# Redesigning a minibinder for ribosomal protein uL24

The target is the bacterial large ribosomal subunit protein uL24.

Target sequence: MIKRGLAKERRKKFHIKKNDTVLVIAGDERGKRGRVLHVLHKHNSILIENVNFIRRSTKAKRVDQKGGIVEKEGPVRISNVMLVCTNCDRATRIAHKTLSDGRKVRICKKCGEMI

Starting binder sequence: SVDDIIERLQMLLFFYADEFEERGEESLDIFEDFVYDLVDVLEDKGRISERDLERARRRAIRRGLDEELLDRFVREVRRILAQ

A model of the two together, with the target as the first chain:
């Protein structure tokens, strides 16, 4: 079998990037906003600071560390969030524009500023 | 079950994401690929042999993943598989 996505392997690029601010628009975390910590392209999800905490029990393998519960931000589906424009502070859709130097940038459709 | 093991692997992925990304921008992507290579083996064969695990591990290291950190993760995978 070809490795996952090898022939069509190109990792899907999401319009949301690490360090963007996003608003959760659906699910149990609806209404929360935060900074994107990580983008998980194969899982179609992002980890958002202080949003959707998940818990994992740890075994007491170390003398100085008891078995216990650790928490970390869990996945939020990309379809359940919108980008928040830092200029107008609103959840927005984006357009893509190619600058004169060839860079592609994201443009807020509500205020027109580069995000 | 296979699904249960997959969920546990995904849980570990989320908990290790910070550490792998600190090793470089591409490291989290390589790590995610490694995890999903294991998921693919589970879906195809119903289990992960040590040969399967070592093959995936060597591929990830060849792509530039930090060996010491990956081995820490692999020890957790072995723990899951032993249950």
């Amino acid at each position: 079998m070809i490795k996952r996505g090898l022939a069509k392997e190109r990792r899907k690029k999401f319009h949301i990037k690490k360090n963007d601010t996003v608003l959760v628009i659906a699910g149990d975390e609806r209404g929360k906003r935060g900074r994107v910590l990580h983008v998980l392209h194969k899982h179609n999800s992002i980890l958002i600071e202080n949003v959707n905490f998940i818990r994992r029990s740890t075994k007491a393998k170390r003398v100085d560390q008891k078995g216990g519960i650790v928490e970390k931000e869990g996945p939020v589906r990309i379809s359940n969030v919108m980008l928040v424009c830092t200029n107008c502070d609103r959840a927005t859709r984006i357009a893509h524009k190619t600058l004169s130097d060839g860079r592609k940038v994201r443009i807020c459709k509500k205020c027109g500023e580069m995000i | 079950s296979v699904d249960d093991i997959i969920e546990r692997l995904q849980m570990l992925l989320f908990f290790y994401a910070d550490e792998f990304e600190e090793r470089g921008e591409e490291s989290l992507d390589i790590f995610e690929d490694f995890v999903y290579d294991l998921v693919d083996v589970l879906e195809d064969k119903g289990r992960i042999s040590e040969r399967d695990l070592e093959r995936a591990r060597r591929r990830a290291i060849r792509r530039g993943l930090d060996e010491e950190l990956l081995d820490r993760f692999v020890r957790e995978v072995r723990r899951i598989l032993a249950q």

All structures and binding changes described here are a computer model's predictions, not experimental observations.

## 1. What happens when threonine replaces E32?

E32T is expected to be a much weaker binder, so the starting design remains the template, the best design so far. In the binder's second helix, E32 lies against target L40 and K42 and hydrogen bonds to the backbone of H41, K42 and H43. With threonine, no reliable bound arrangement emerges. Its short, neutral side chain probably cannot replace a carboxylate reaching toward that backbone.

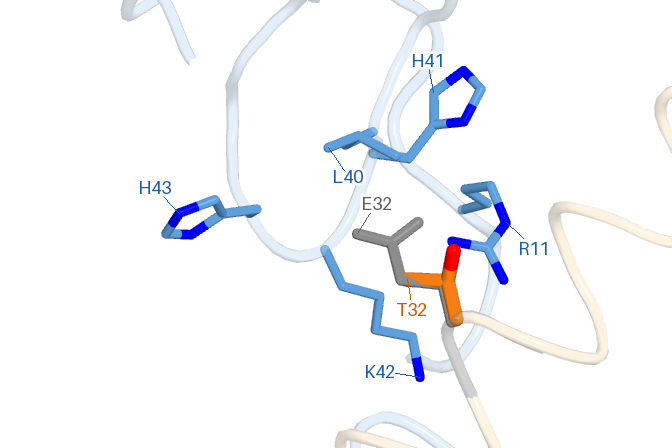
E32T overlaid on the template's pose near target L40, H41, K42 and H43, with the old side chain gray, the new one orange and target residues blue. In every panel, a dashed line is a polar contact in that particular model; the text goes by what most predictions agree on, which may be fewer bonds.

## 2. How does arginine fare at position 28?

L28R is a far poorer predicted binder and is dropped. The binder's L28, also in helix 2, rests against target H38 and L40, while the variant cannot be placed with confidence. A long, charged side chain may be hard to accommodate beside nonpolar L40, especially on a target already rich in positive charge.

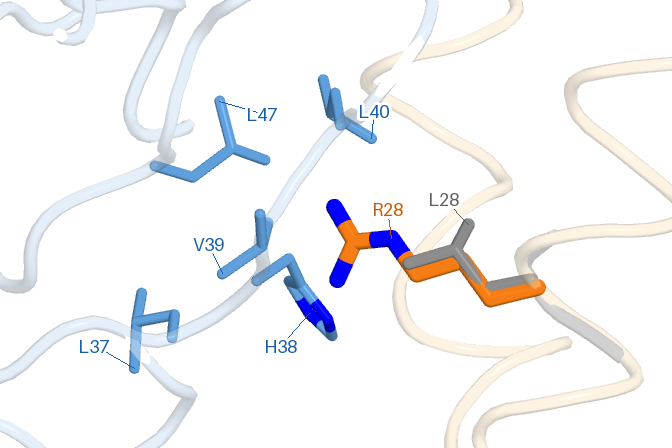
L28R overlaid on the template's pose beside target H38, V39 and L40.

## 3. What do leucine at 15 and lysine at 63 do?

F15L/R63K is expected to be a much weaker binder, and the template stays. In helix 1, the binder's F15 covers a strand surface formed by target I54, R55, R56, V70, E71 and K72. Binder R63, in helix 3, makes no lasting target contact.

The variant's docking is uncertain. Losing the broad aromatic ring is the likelier cause, although the substitutions are not tested separately.

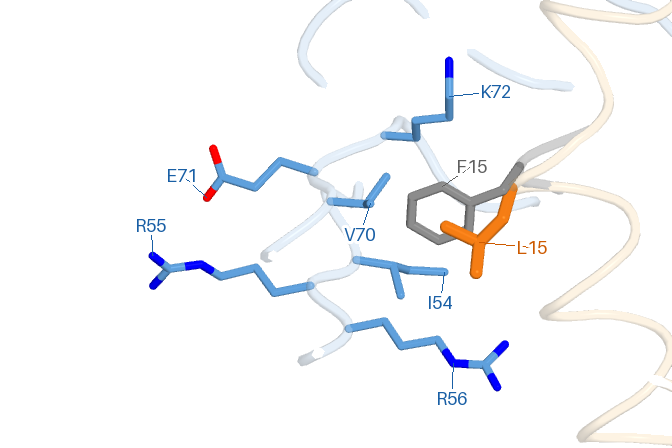
F15L with target I54, R55, R56, V70 and K72.

## 4. How does methionine compare with tyrosine at 36?

Y36M makes a poorer predicted binder and is not kept. From helix 2, the binder's Y36 touches target R4 and K42 and hydrogen bonds to H43. Methionine lies against K42 and H43 but gives up the hydrogen bond and the R4 contact.

Elsewhere, binder E32 gains a hydrogen bond to target H43, while binder F14, E21 and L28 each lose some packing. Tyrosine's ring and hydroxyl seem better suited to this polar, basic patch.

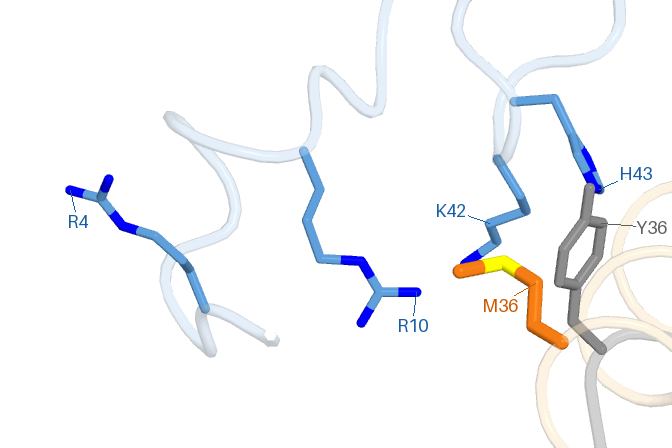
Y36M with target R4, K42 and H43.

## 5. What if the acids at 18 and 32 become neutral?

D18N/E32F is a much poorer predicted binder, leaving the template unchanged. In helix 1, binder D18 hydrogen bonds to target H38 and forms a salt bridge with K72. Asparagine removes that charge, and phenylalanine at 32 cannot reproduce glutamate's hydrogen bonds to the target backbone.

No convincing complex results. Round 1 suggests that losing E32 could be enough, so the effect of D18N remains unknown.

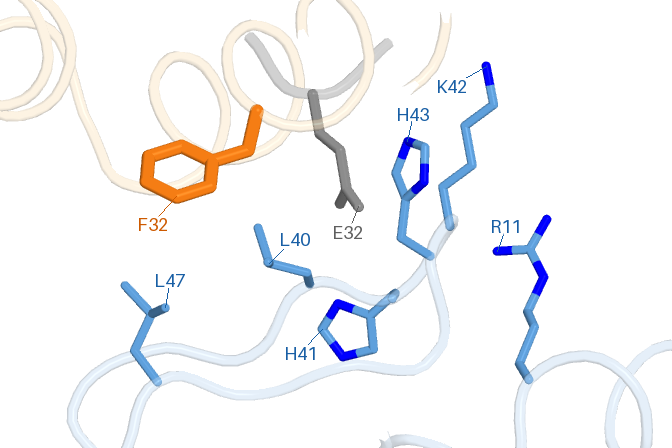
E32F with target L40, H41, K42 and H43.

## 6. What does serine do at position 15?

With F15S, the design is expected to be a far weaker binder and is set aside. Small, polar serine offers little to cover the target surface around I54, R56 and V70, and the variant has no well-defined placement. This substitution comes alone, giving direct support to the idea that the binder's F15 is an anchor.

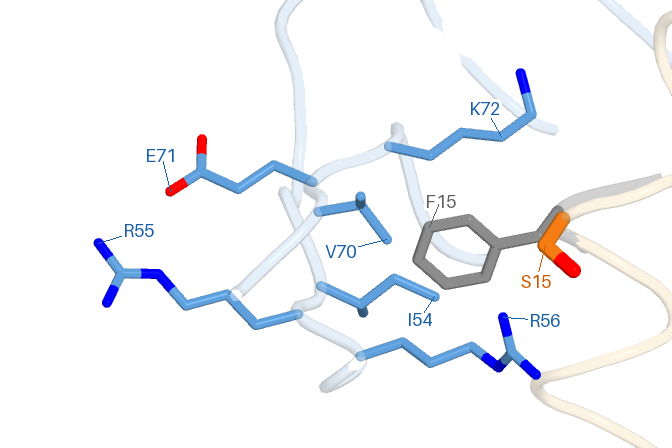
F15S overlaid on the template's pose near target I54, R56, V70 and K72.

## 7. What follows from lysine at 10 and isoleucine at 14?

Q10K/F14I is a better predicted binder and becomes the template. Both positions are in helix 1. Binder Q10 rests against target H43, which lysine only grazes. At 14, isoleucine keeps phenylalanine's contacts with target I54 and P75 but trades L40 and H43 for L47 and K72. Binder L13 now meets target L40.

The gain comes even though binder Y36 loses its hydrogen bond to target H43 and binder D40 its salt bridge to target R4. A compact, branched side chain may fit the hydrophobic patch better, but neither substitution can take sole credit.

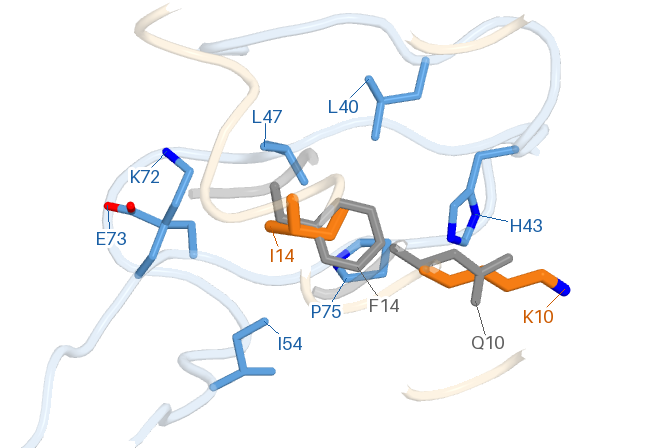
Q10K/F14I with target L40, H43, L47, I54, K72 and P75.

## 8. How do methionine at 14 and leucine at 21 fare?

I14M/E21L is expected to be a much weaker binder than the new template and is discarded. Binder E21, in helix 1, forms a salt bridge with target K18 and a hydrogen bond to H38, and leucine can make neither. Methionine puts a more flexible chain where binder I14 meets target L47, I54 and P75. The variant's position on the target is unresolved, and either change could be responsible.

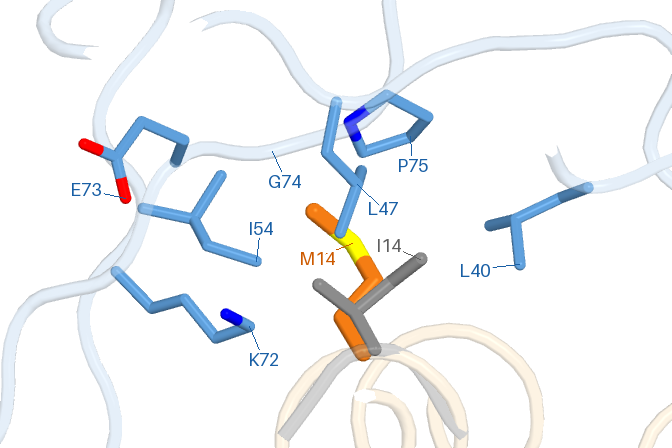
I14M overlaid on the template's pose among target L47, I54, K72 and P75.

## 9. What about glutamates at 29 and 36?

D29E/Y36E gives a far poorer predicted binder, so neither is carried forward. Binder position 29, in helix 2, only brushes target H41 with either acid. At 36, tyrosine's packing against target K42 gives way to a hydrogen bond to H43, and binder E32 also gains one to that histidine.

These contacts do not readily explain so large a drop. Losing the ring may matter, as in round 4, and extra hydrogen bonds evidently do not guarantee a better prediction.

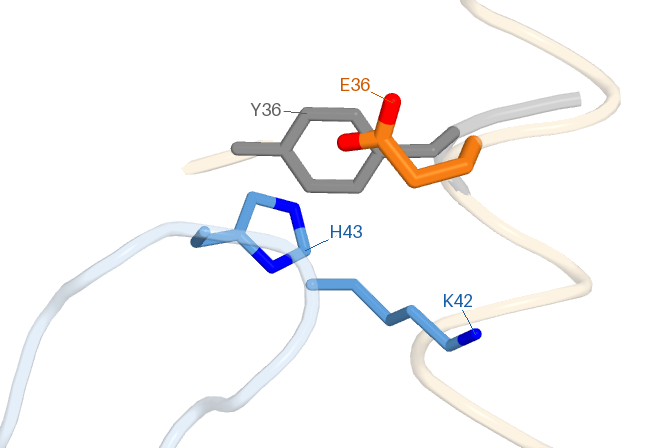
Y36E with target K42 and H43.

## 10. What do larger side chains at 13 and 17 do?

L13Y/A17V is expected to be a stronger binder and takes over as the template. In helix 1, binder position 13 switches from target L40 to H43 when it becomes tyrosine. Valine at 17 keeps alanine's contact with target H38 and also reaches L40.

Meanwhile, binder L28 largely withdraws from target H38 and L40, and binder E32 loses its hydrogen bond to the target's H43 backbone. The pair may be complementary, with valine covering nonpolar L40 while tyrosine meets the histidine, but their separate contributions are unknown.

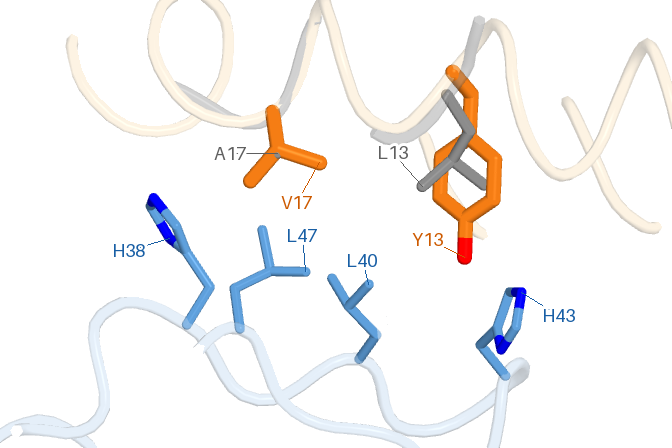
L13Y/A17V with target H38, L40, H43 and L47.

## 11. How does phenylalanine compare with methionine at 11?

M11F yields a better predicted binder and is adopted into the template. The binder's M11, in helix 1, touches target I54, and phenylalanine extends that contact to R56. A flat ring plausibly covers more of this strand surface, since arginine offers both a hydrocarbon stem and a planar charged group to lie against. The improvement comes despite the loss of a salt bridge between binder E32 and target R11, gained in the previous round.

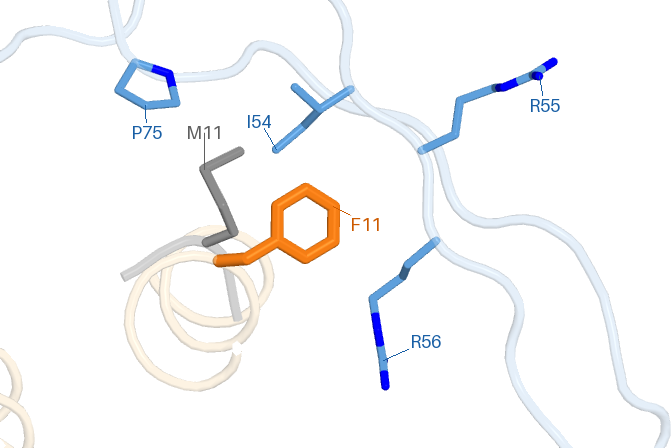
M11F with target I54, R55, R56 and P75.

## 12. What happens with shorter side chains at 28 and 32?

L28A/E32D is expected to be a far weaker binder, and the template holds. By now binder L28 only skims target H38, V39 and L40, whereas binder E32 still hydrogen bonds to the backbone of target H41 and K42.

The variant finds no dependable binding mode. Aspartate keeps the charge but is a carbon shorter, which suggests that reach matters at 32, though L28A may contribute.

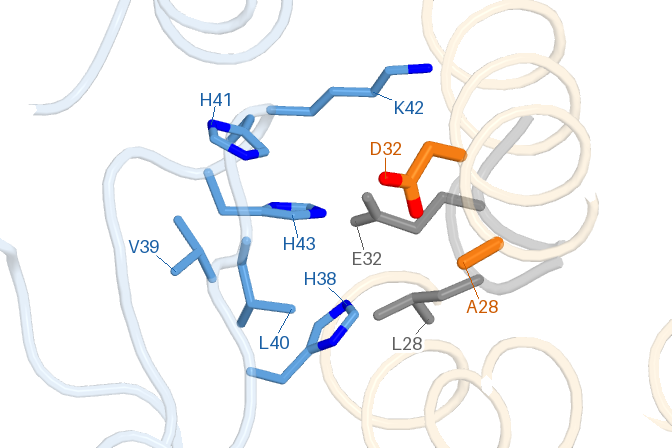
L28A/E32D with target H38, L40, H41 and K42.

## 13. What does a hydroxyl on the ring at 11 change?

F11Y is about as good a predicted binder as the template, which keeps F11. Tyrosine stays against target I54 and exchanges the R56 contact for a hydrogen bond to the R55 backbone. The gain and loss may roughly cancel, leaving either aromatic residue suitable here.

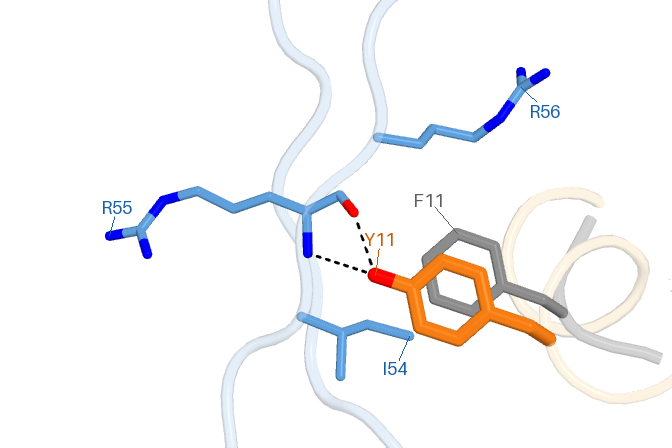
F11Y with target I54, R55 and R56.

## 14. How does phenylalanine at 14 pair with aspartate at 36?

I14F/Y36D is a much poorer predicted binder and is not retained. It puts a bulkier residue where binder I14 meets target L47, I54 and P75, and removes the ring that lies against target K42. The resulting complex is too uncertain to interpret.

The starting design docks with F14, and earlier variants lacking Y36 also fall behind, so suspicion leans toward Y36D. Still, F14 might fit less well among its new neighbors.

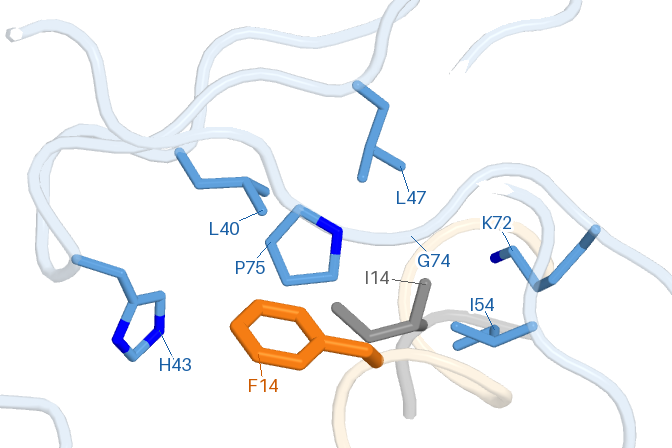
I14F with target L40, L47, I54 and P75.

## 15. What comes of glycine at 15 and leucine at 32?

F15G/E32L is expected to be a much weaker binder, so the template stands. Glycine removes the side chain spanning target I54, R56 and V70, and it tends to destabilize helices. Leucine cannot make glutamate's hydrogen bonds to the backbone of target H41 and K42. The design has no clear seat on the target, consistent with losing both apparent anchors.

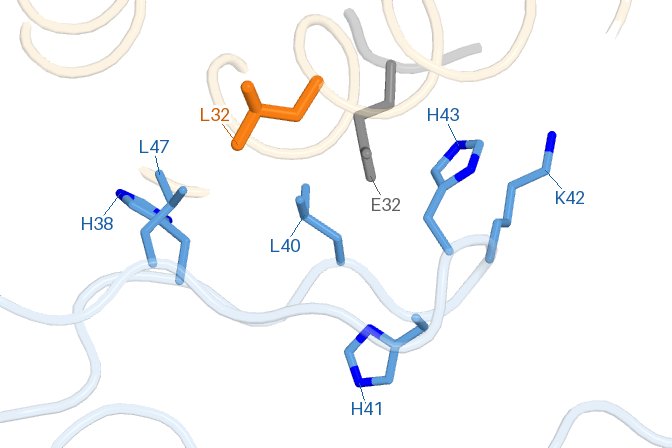
E32L with target L40, H41, K42 and H43.

## 16. What do charges at 11 and 15 do?

F11R/F15E produces a far poorer predicted binder and is rejected. In the template, both binder phenylalanines lie against target I54 and R56, with F15 also reaching R55, V70 and K72. The charged variant gives no trustworthy arrangement. Glutamate might look like a match for those basic residues, but this surface appears to favor broad nonpolar packing, in line with the other F15 replacements. The share due to F11R is not isolated.

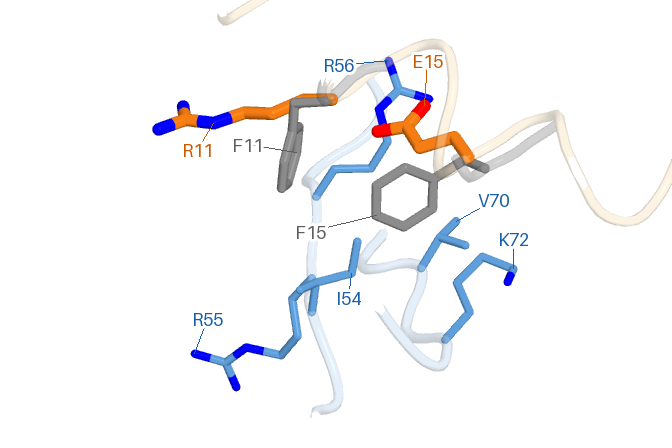
F11R/F15E overlaid on the template's pose near target I54, R55, R56, V70 and K72.

## What does uL24 want from a binder?

The best design carries Q10K/M11F/L13Y/F14I/A17V, all in helix 1. It is expected to be a much stronger binder than the starting design, and its interface is modelled with confidence.

Final binder sequence: SVDDIIERLKFLYIFYVDEFEERGEESLDIFEDFVYDLVDVLEDKGRISERDLERARRRAIRRGLDEELLDRFVREVRRILAQ

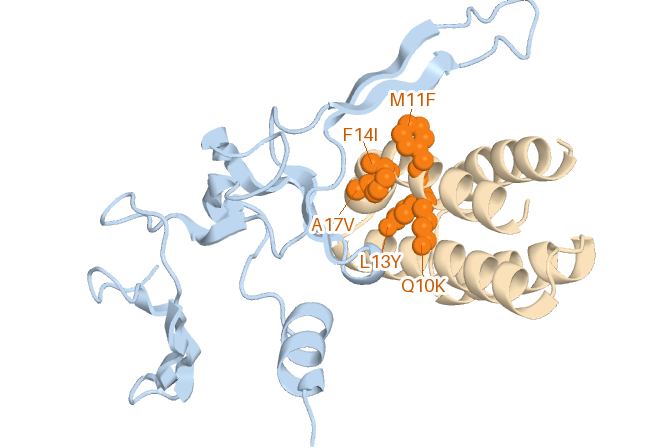
The final complex, with the target pale blue, the binder pale orange and side chains that differ from the start as orange spheres.

The predictions favor aromatic residues against the target strands around I54 and R56: phenylalanine at binder position 15, and phenylalanine or tyrosine at 11. Nearby, they favor branched hydrophobic side chains, with binder I14 against target L47, I54 and P75 and binder V17 against target H38 and L40. Binder Y13 adds a ring beside target H43. The evidence for 13, 14 and 17 comes only from paired substitutions.

In helix 2, the predictions favor glutamate at 32, which reaches the backbone of target H41 and K42, and tyrosine at 36 against target K42. The binder's acidic D18, E21, D33 and E76 meet target H38, K18, K42 and R56 respectively, although none is tested alone.

The changes to avoid, on these predictions, are removing the ring at 15 or 36, shortening or neutralizing E32, and placing arginine at 28. The favored route keeps F15, E32 and Y36 in place and refines the packing along helix 1.